Researcher: The target is a response regulator receiver from Spirochaetales: MNSIVILEDHPVMRKGLAAWFAGTGHWQVLGIAADLAEARDLFSEMAALPDILLLDIQLSPHDGKTEDAMGLDLIPWVRERFGKTPPVVVYTQFDDYAHANAALGFGVRGYVCKYRNEEELEAVLHAVLQGKVSIDKAVEPKLKNAAETQKLLTHREAEILRHLRDGQSNKRIASALGISPRTVENLLSRIYYKTGIASRSDLQKI

The starting minibinder is: NEEINMLHAELMYLRWLIYQLKEQIAEVLRRMRRRGGSTPEDDEEYADLREELEDAEELYAAVKAEFRRARQ

Predicted structure:
């Protein structure tokens, strides 16, 4: 029987997930947290990590710190405390490229839109337990679509990418655009993140 | 709304960037402790990373303010 911890701030969704997982007989729910503080308390009492961490990236807007505290913030905290994280599956209302790409940057292994039913969610959980990365079918084509990536670039970021593709150094790009080399580095980091390209050298090859 | 979603996704990215910078700073500090001191290269790397972190935190605050305004 595989173990799961759930971070979900919406009371109705939290109760629904708890009832569903308990009703399957397939899952040991080690805990359900409404916010990051509760989740940290749960993990602090654990001797071992769950087999799966299921989390929602959007936390309640009525929490005074919700805009500053995202569900994904739990990942670096768990890594620091245990030296590693369980496989993380995101369960979210967001089916756009930008949110999915950001979640992948945190190293999540599954991404499931909340309009999927519980059987579809469980299929993703099992794929992730087998070591696979499982991305919602509404989102997966968007991650492969270069045009969606280009929509995320600001005019300044697109300009920098053009100079980079011409083989220019950060210093030459900075001079050409009338900005500091550090500003170029920060903008390149944003481009790197938005495109999903792993290195500076790979950015130059596109 | 498309603008609000884009701003939210940018906040997610900046949170990730801030965590990466903090981890890099922590690694420089661990290296200095293992060595029993710092080199000029360590000092330069640390200063650069601290400045990048400050820039990322300022950008995060600005995007967060924009996100809050867009939601009103």
């Amino acid at each position: 029987m595989n173990s799961i911890v759930i971070l979900e701030d919406h009371p109705v969704m939290r109760k629904g997930l708890a009832a569903w997982f308990a009703g399957t007989g397939h899952w040991q729910v080690l805990g359900i947290a409404a916010d990051l503080a509760e989740a940290r308390d749960l993990f602090s009492e654990m001797a071992a990590l769950p087999d799966i961490l299921l989390l929602d990236i959007q936390l309640s807007p009525h929490d005074g710190k919700t805009e500053d505290a995202m569900g994904l913030d739990l990942i670096p905290w768990v890594r620091e405390r245990f030296g590693k994280t369980p496989p993380v599956v995101v369960y979210t209302q967001f089916d756009d490229y930008a949110h999915a790409n950001a979640a992948l940057g945190f190293g999540v292994r599954g991404y499931v839109c909340k309009y999927r039913n519980e059987e579809e969610l469980e299929a993703v959980l099992h794929a992730v337990l087998q070591g696979k990365v499982s991305i919602d079918k509404a989102v997966e084509p968007k991650l492969k679509n270069a045009a969606e990536t280009q929509k995320l670039l600001t005019h300044r970021e697109a300009e920098i990418l053009r100079h980079l593709r011409d083989g220019q150094s950060n210093k030459r790009i900075a001079s050409a655009l009338g900005i500091s080399p550090r500003t170029v580095e920060n903008l390149l980091s944003r481009i790197y993140y938005k495109t999903g390209i792993a290195s500076r050298s790979d950015l130059q090859k596109i | 709304n498309e603008e609000i979603n884009m701003l939210h996704a940018e906040l997610m990215y900046l949170r990730w960037l801030i965590y990466q910078l903090k981890e890099q700073i922590a690694e420089v500090l661990r290296r200095m402790r293992r060595r029993g001191g710092s080199t000029p290269e360590d000092d330069e790397e640390y200063a650069d990373l601290r400045e990048e972190l400050e820039d990322a935190e300022e950008l995060y605050a600005a995007v967060k303010a924009e996100f809050r305004r867009a939601r009103q």

Modeller: All structures and outcomes here are computed predictions about the interface, not measurements.

Researcher: Would the binder's L59Q variant be a stronger or a weaker candidate?

Modeller: Neither; it is predicted to be about equivalent. On the binder's second helix, Leu59 rests against target Arg190, and glutamine hydrogen-bonds to it instead, apparently an even trade. The starting design remains the template, the running best on which each swap is made.

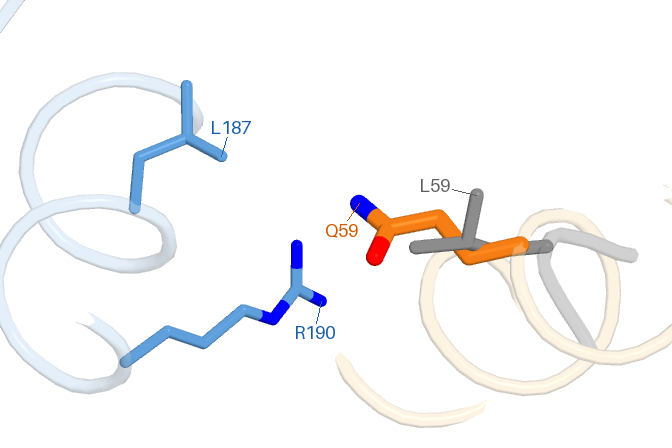
L59Q beside target Leu187 and Arg190, with the old side chain gray, the new one orange and target residues blue. Each close-up shows one of several predicted models, with close polar atoms joined by dashes; the text counts only contacts that most of the models share.

Researcher: Is binding lost with M12L?

Modeller: No, predicted binding is preserved. Met12, on the binder's first helix, nestles among target Ile57, Met70, His99, Ala102 and Ala103. Leucine, also hydrophobic, exchanges Ala103 for target Leu72. The pose shifts, separating binder Arg15 from target Met70 and breaking binder Glu10's salt bridge to target Arg190. The template stays.

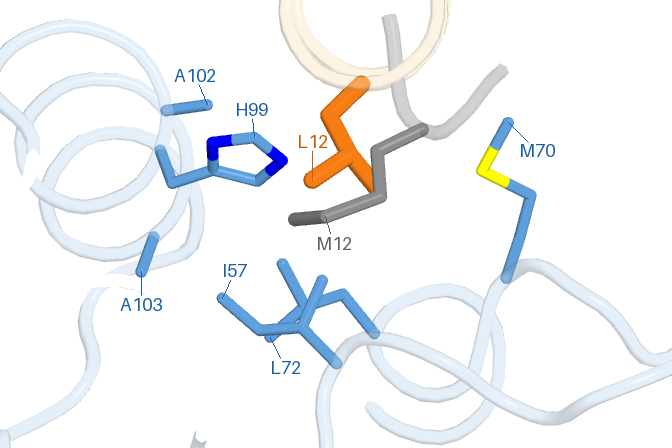
M12L among target Ile57, Met70, Leu72, His99, Ala102 and Ala103.

Researcher: Predict the outcome of H8F, E52D and L59E together on complex formation.

Modeller: It is predicted to be favoured. On the first helix, binder His8 touches target Phe94 and hydrogen-bonds to His99, whereas phenylalanine lies against target Gln58, Ala69 and Met70. On the second, binder Glu52 only grazes target Asn186, while aspartate hydrogen-bonds to it and pairs with target Arg182. Binder Glu59 turns packing on target Arg190 into a salt bridge. Acids plausibly suit this basic patch, but no swap can be credited alone. All three enter the template.

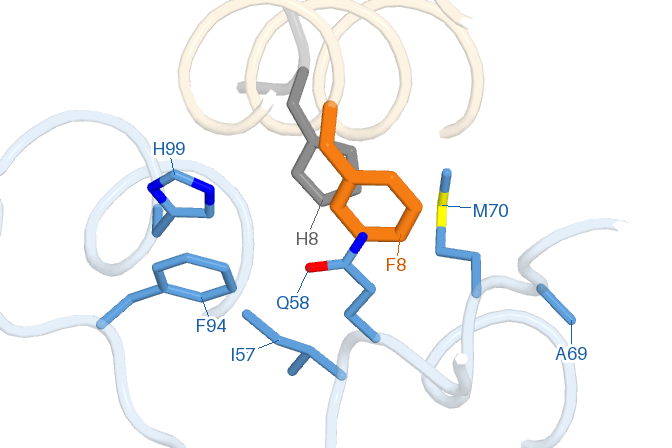
H8F with target Gln58, Ala69, Met70, Phe94 and His99.

Researcher: Does combining Y13K, K64H and R71Y disrupt association?

Modeller: No, modelled association is essentially unaffected. On the binder's first helix, Lys13 gives up tyrosine's packing against target Arg190 and Tyr193. On the second, His64 trades a salt bridge to target Glu67 for packing and a hydrogen bond to target Thr66. Binder Tyr71 meets target Pro61, where arginine paired with Asp68. The pose shifts and further salt bridges go, so the new contacts may be offsetting the losses. None of these swaps is kept.

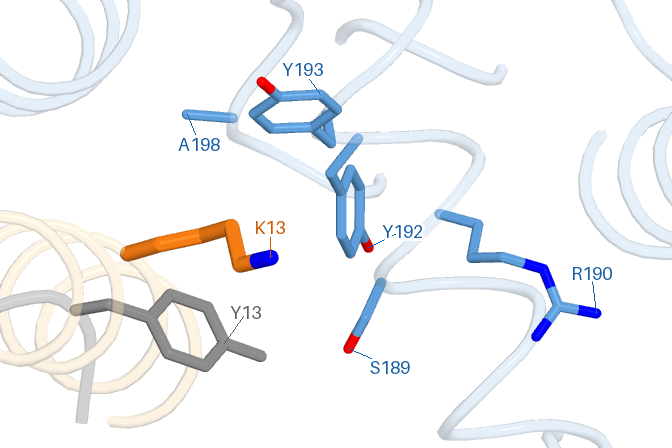
Y13K near target Arg190, Tyr193 and Ala198.

Researcher: Would N5W make a stronger or a weaker candidate?

Modeller: Weaker, by the prediction. Early in the binder's first helix, Asn5 touches target Phe94 and makes a backbone hydrogen bond with target His99. Tryptophan loses both, lying against target Asp96, Ala98 and His99. The added bulk seems a poor substitute, and the template keeps asparagine.

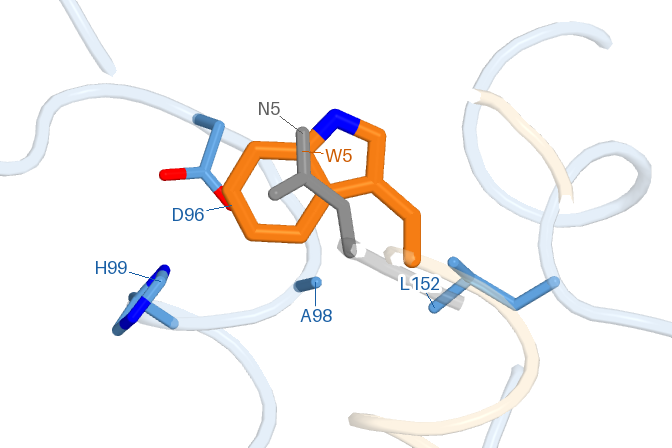
N5W near target Asp96, Ala98 and His99, with the old binder laid onto the new pose.

Researcher: Is binding lost with R15Y?

Modeller: Yes, predicted binding declines. Arg15, on the binder's first helix, leans on target Met70 and forms a salt bridge with target Asp73. Tyrosine cannot supply that charge, which may be the cause, though the variant has no reliable pose to inspect. Arginine stays.

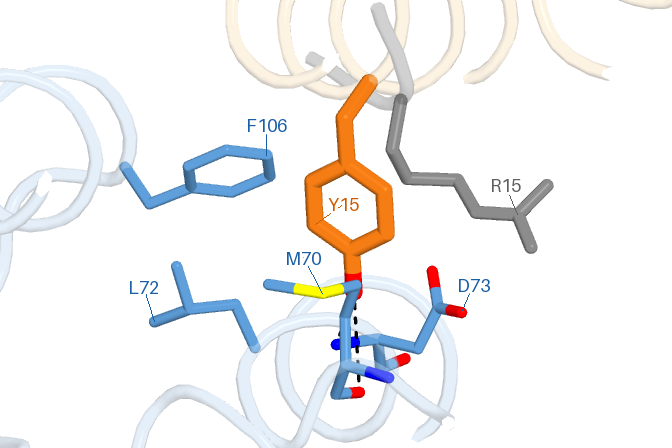
R15Y with target Met70, Leu72, Asp73 and Phe106.

Researcher: What should A9N do to complex formation?

Modeller: It is predicted to be disfavoured. Ala9, on the binder's first helix, sits against target Ala98 and His99. A larger, polar side chain may not fit there, but the variant's placement is too uncertain to confirm crowding. The swap is dropped.

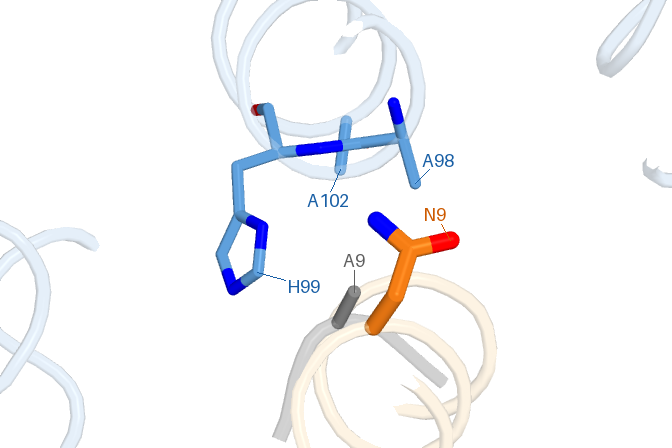
A9N beside target Ala98, His99 and Ala102, with the variant laid onto the earlier design's pose.

Researcher: Does F67M disrupt association?

Modeller: No, computed association is about the same. Phe67, late in the binder's second helix, touches target Asp68, while methionine finds no lasting partner. Binder Lys64 and Arg71 lose their salt bridges, but binder Arg15 gains a hydrogen bond to the target's Asp68 backbone, perhaps compensating. The template is unchanged.

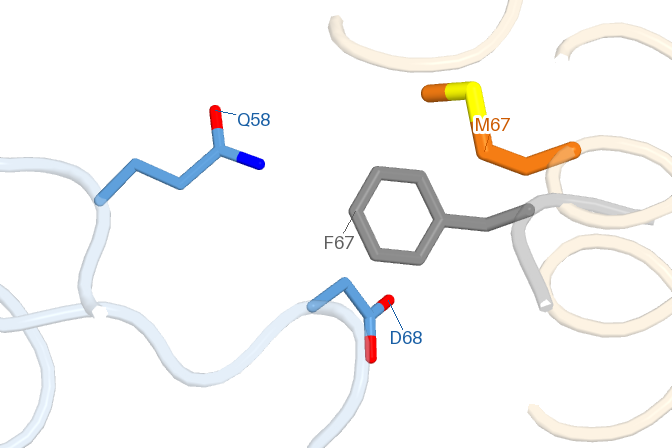
F67M near target Gln58 and Asp68.

Researcher: On the current template, would M12L be stronger or weaker?

Modeller: Weaker, the prediction suggests. Binder Met12 contacts target Ile57, Met70, His99 and Ala102, and the leucine variant cannot be placed with confidence. The same swap is neutral on the starting design, so context matters. Perhaps binder Phe8, also against target Met70, leaves less room for a branched neighbour. Methionine stays.

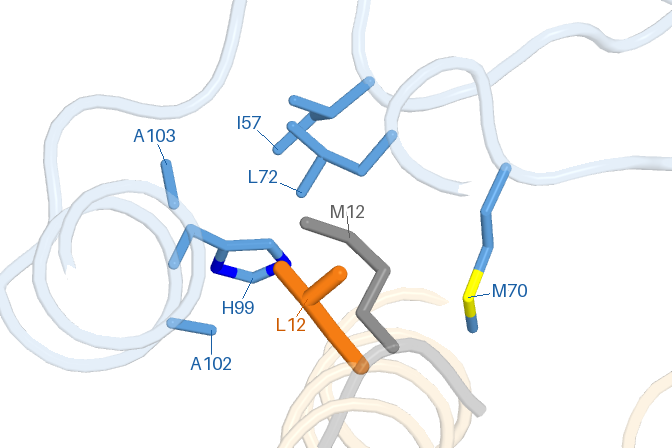
M12L surrounded by target Ile57, Met70, His99 and Ala102.

Researcher: Is binding lost with F8Q?

Modeller: Yes, binding is expected to decline. Binder Phe8 covers target Gln58, Ala69 and Met70, whereas glutamine yields no dependable pose. A flexible, polar side chain probably cannot reproduce the ring's packing, and the template keeps phenylalanine.

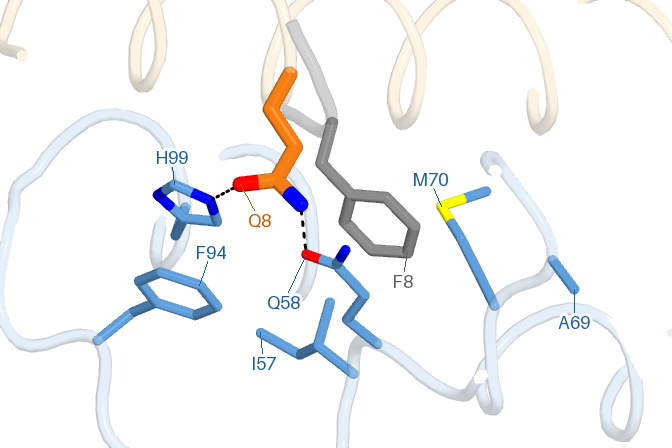
F8Q with target Ile57, Gln58, Ala69 and Met70.

Researcher: Predict the outcome of W16L on complex formation.

Modeller: It is predicted to be strongly favoured. Trp16, on the binder's first helix, contacts target Gly105, Phe106 and Tyr193 and hydrogen-bonds to the Gly105 backbone. Leucine keeps the packing without that bond. Meanwhile, binder Tyr13 leaves target Arg190 and gains hydrogen bonds to target Asn101 and the Ala98 backbone. The smaller side chain may give this tyrosine room to settle. W16L joins the template.

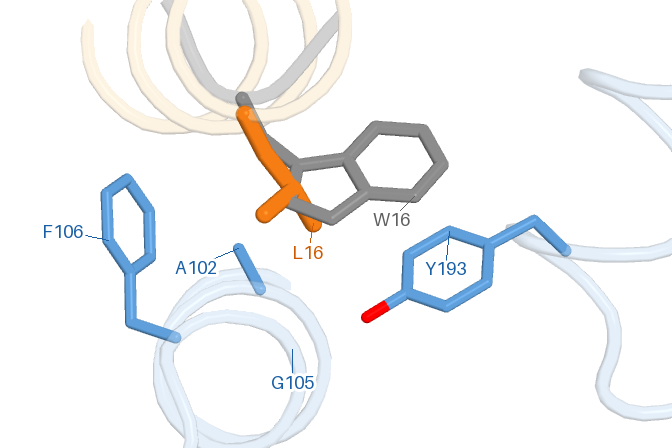
W16L beside target Ala102, Gly105, Phe106 and Tyr193.

Researcher: Do F8L, L16F and L49M together disrupt association?

Modeller: Yes, predicted association is severely disrupted. In the template, binder Phe8 meets target Ile57, Gln58 and Met70, and binder Leu16 meets target Gly105, Phe106 and Tyr193. Leu49, on the binder's second helix, just brushes target Arg182. No trustworthy pose emerges for the variant. Removing one ring or adding another could spoil the fit, but this round cannot separate the swaps. All are discarded.

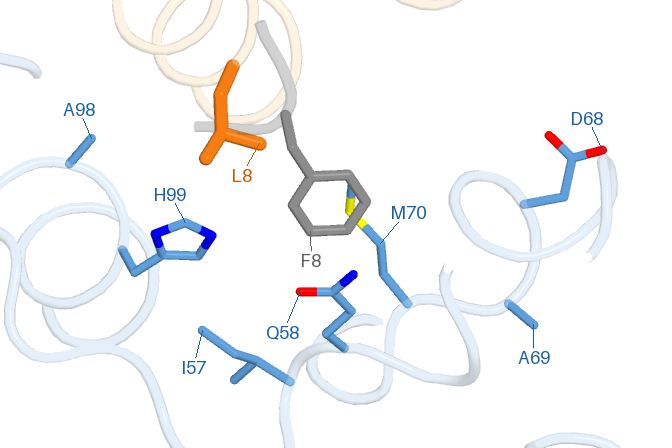
F8L near target Ile57, Gln58, Met70 and His99.

Researcher: Would Y13F be a stronger or a weaker candidate?

Modeller: Weaker, as modelled. Phenylalanine retains most of binder Tyr13's packing, including target Leu152, Tyr193 and Lys194, but lacks the hydroxyl for hydrogen bonds to target Asn101 and the Ala98 backbone. Those bonds appear only after W16L, which may explain why the earlier round containing Y13K tolerates losing tyrosine. The template keeps Tyr13.

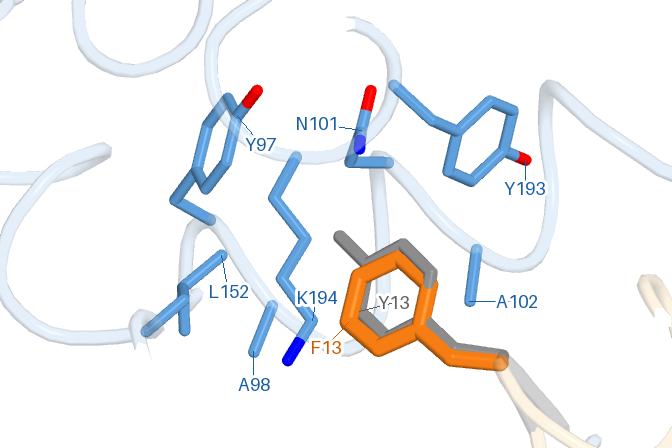
Y13F among target Ala98, Asn101, Leu152, Tyr193 and Lys194.

Researcher: Is binding lost with L17D?

Modeller: No, predicted binding improves. Leu17, on the binder's first helix, scarcely reaches target Arg190, while aspartate rests against it. Opposite charges may help, although no salt bridge appears and target Glu157 brings a like charge close. Binder Glu10 loses both its bridge to Arg190 and its proximity to Glu157, and binder Met6 moves from target Ala98 to Glu148. These mixed changes don't fully explain the gain. L17D is carried forward.

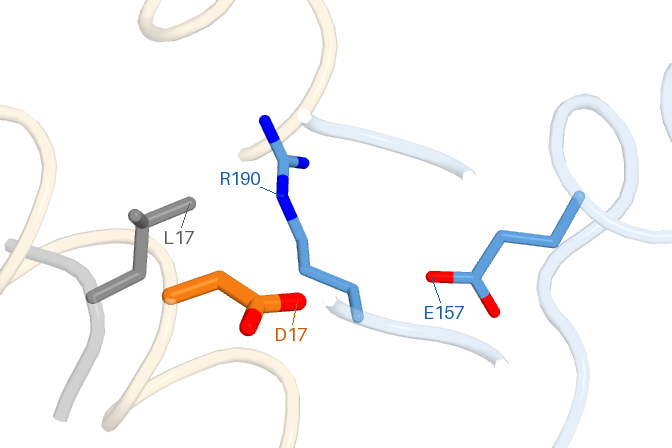
L17D with target Glu157 and Arg190.

Researcher: What should F8G do to complex formation?

Modeller: It is predicted to be heavily disfavoured. Binder Phe8's packing against target Ile57, Gln58 and Met70 gives way to glancing contact with target Met70 and His99. Glycine probably leaves a gap and may loosen the helix, and new packing by its neighbours seems unable to compensate. Phenylalanine stays.

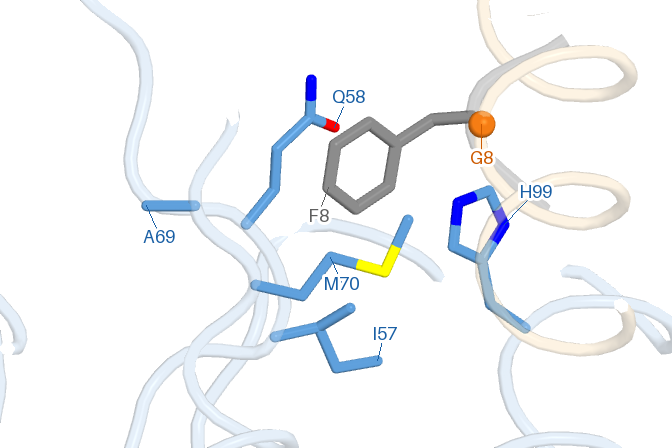
F8G beside target Ile57, Gln58, Met70 and His99.

Researcher: Does E59R disrupt association?

Modeller: Yes, in the prediction it does. Binder Glu59 now lies against target Thr154 and hydrogen-bonds to target His155, while arginine holds no stable contact. Leucine and glutamine are interchangeable here on the starting design, so an acid may not be essential, but positive charge plausibly suits this basic region poorly. The swap is dropped.

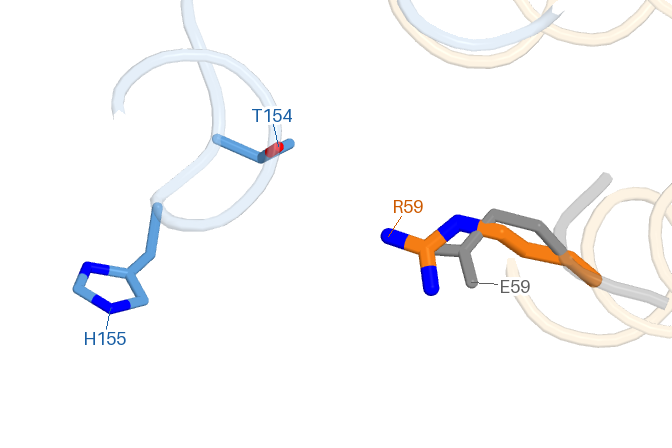
E59R near target Thr154 and His155.

Researcher: Which design is best overall?

Modeller: The template carrying H8F, W16L, L17D, E52D and L59E. It is predicted to bind far better than the start, with a confidently modelled interface.

Its sequence is: NEEINMLFAELMYLRLDIYQLKEQIAEVLRRMRRRGGSTPEDDEEYADLREDLEDAEEEYAAVKAEFRRARQ

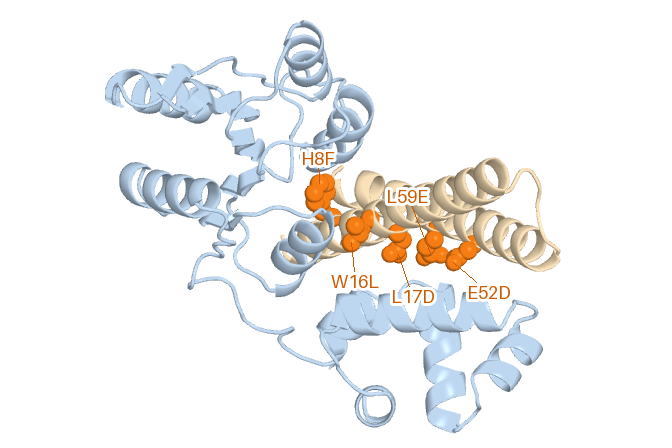
The final complex, with the target pale blue, the binder pale orange and side chains that differ from the start as orange spheres.

Researcher: What does this target want from a binder?

Modeller: The predictions favour a first helix with closely fitted nonpolar side chains. That means a ring at position 8 and methionine at 12 against target Ile57 and Met70, a small residue at 9 by target His99, and leucine rather than tryptophan at 16 over target Gly105 and Phe106. They also favour specific polar partners: binder Tyr13 for target Ala98 and Asn101, binder Arg15 for target Asp73, and binder Asp17 beside target Arg190.

On the second helix, acids at 48, 52, 55 and 59 face target Arg182, Arg190, Arg156 and His155, though only 59 is varied alone. Positions 64, 67 and 71 seem more forgiving.

The predictions argue against glycine or glutamine at 8, tryptophan at 5, asparagine at 9, tyrosine at 15, arginine at 59 and removing the hydroxyl at 13. Leucine at 12 is risky too, since a swap tolerated on one template can weaken predicted binding on another.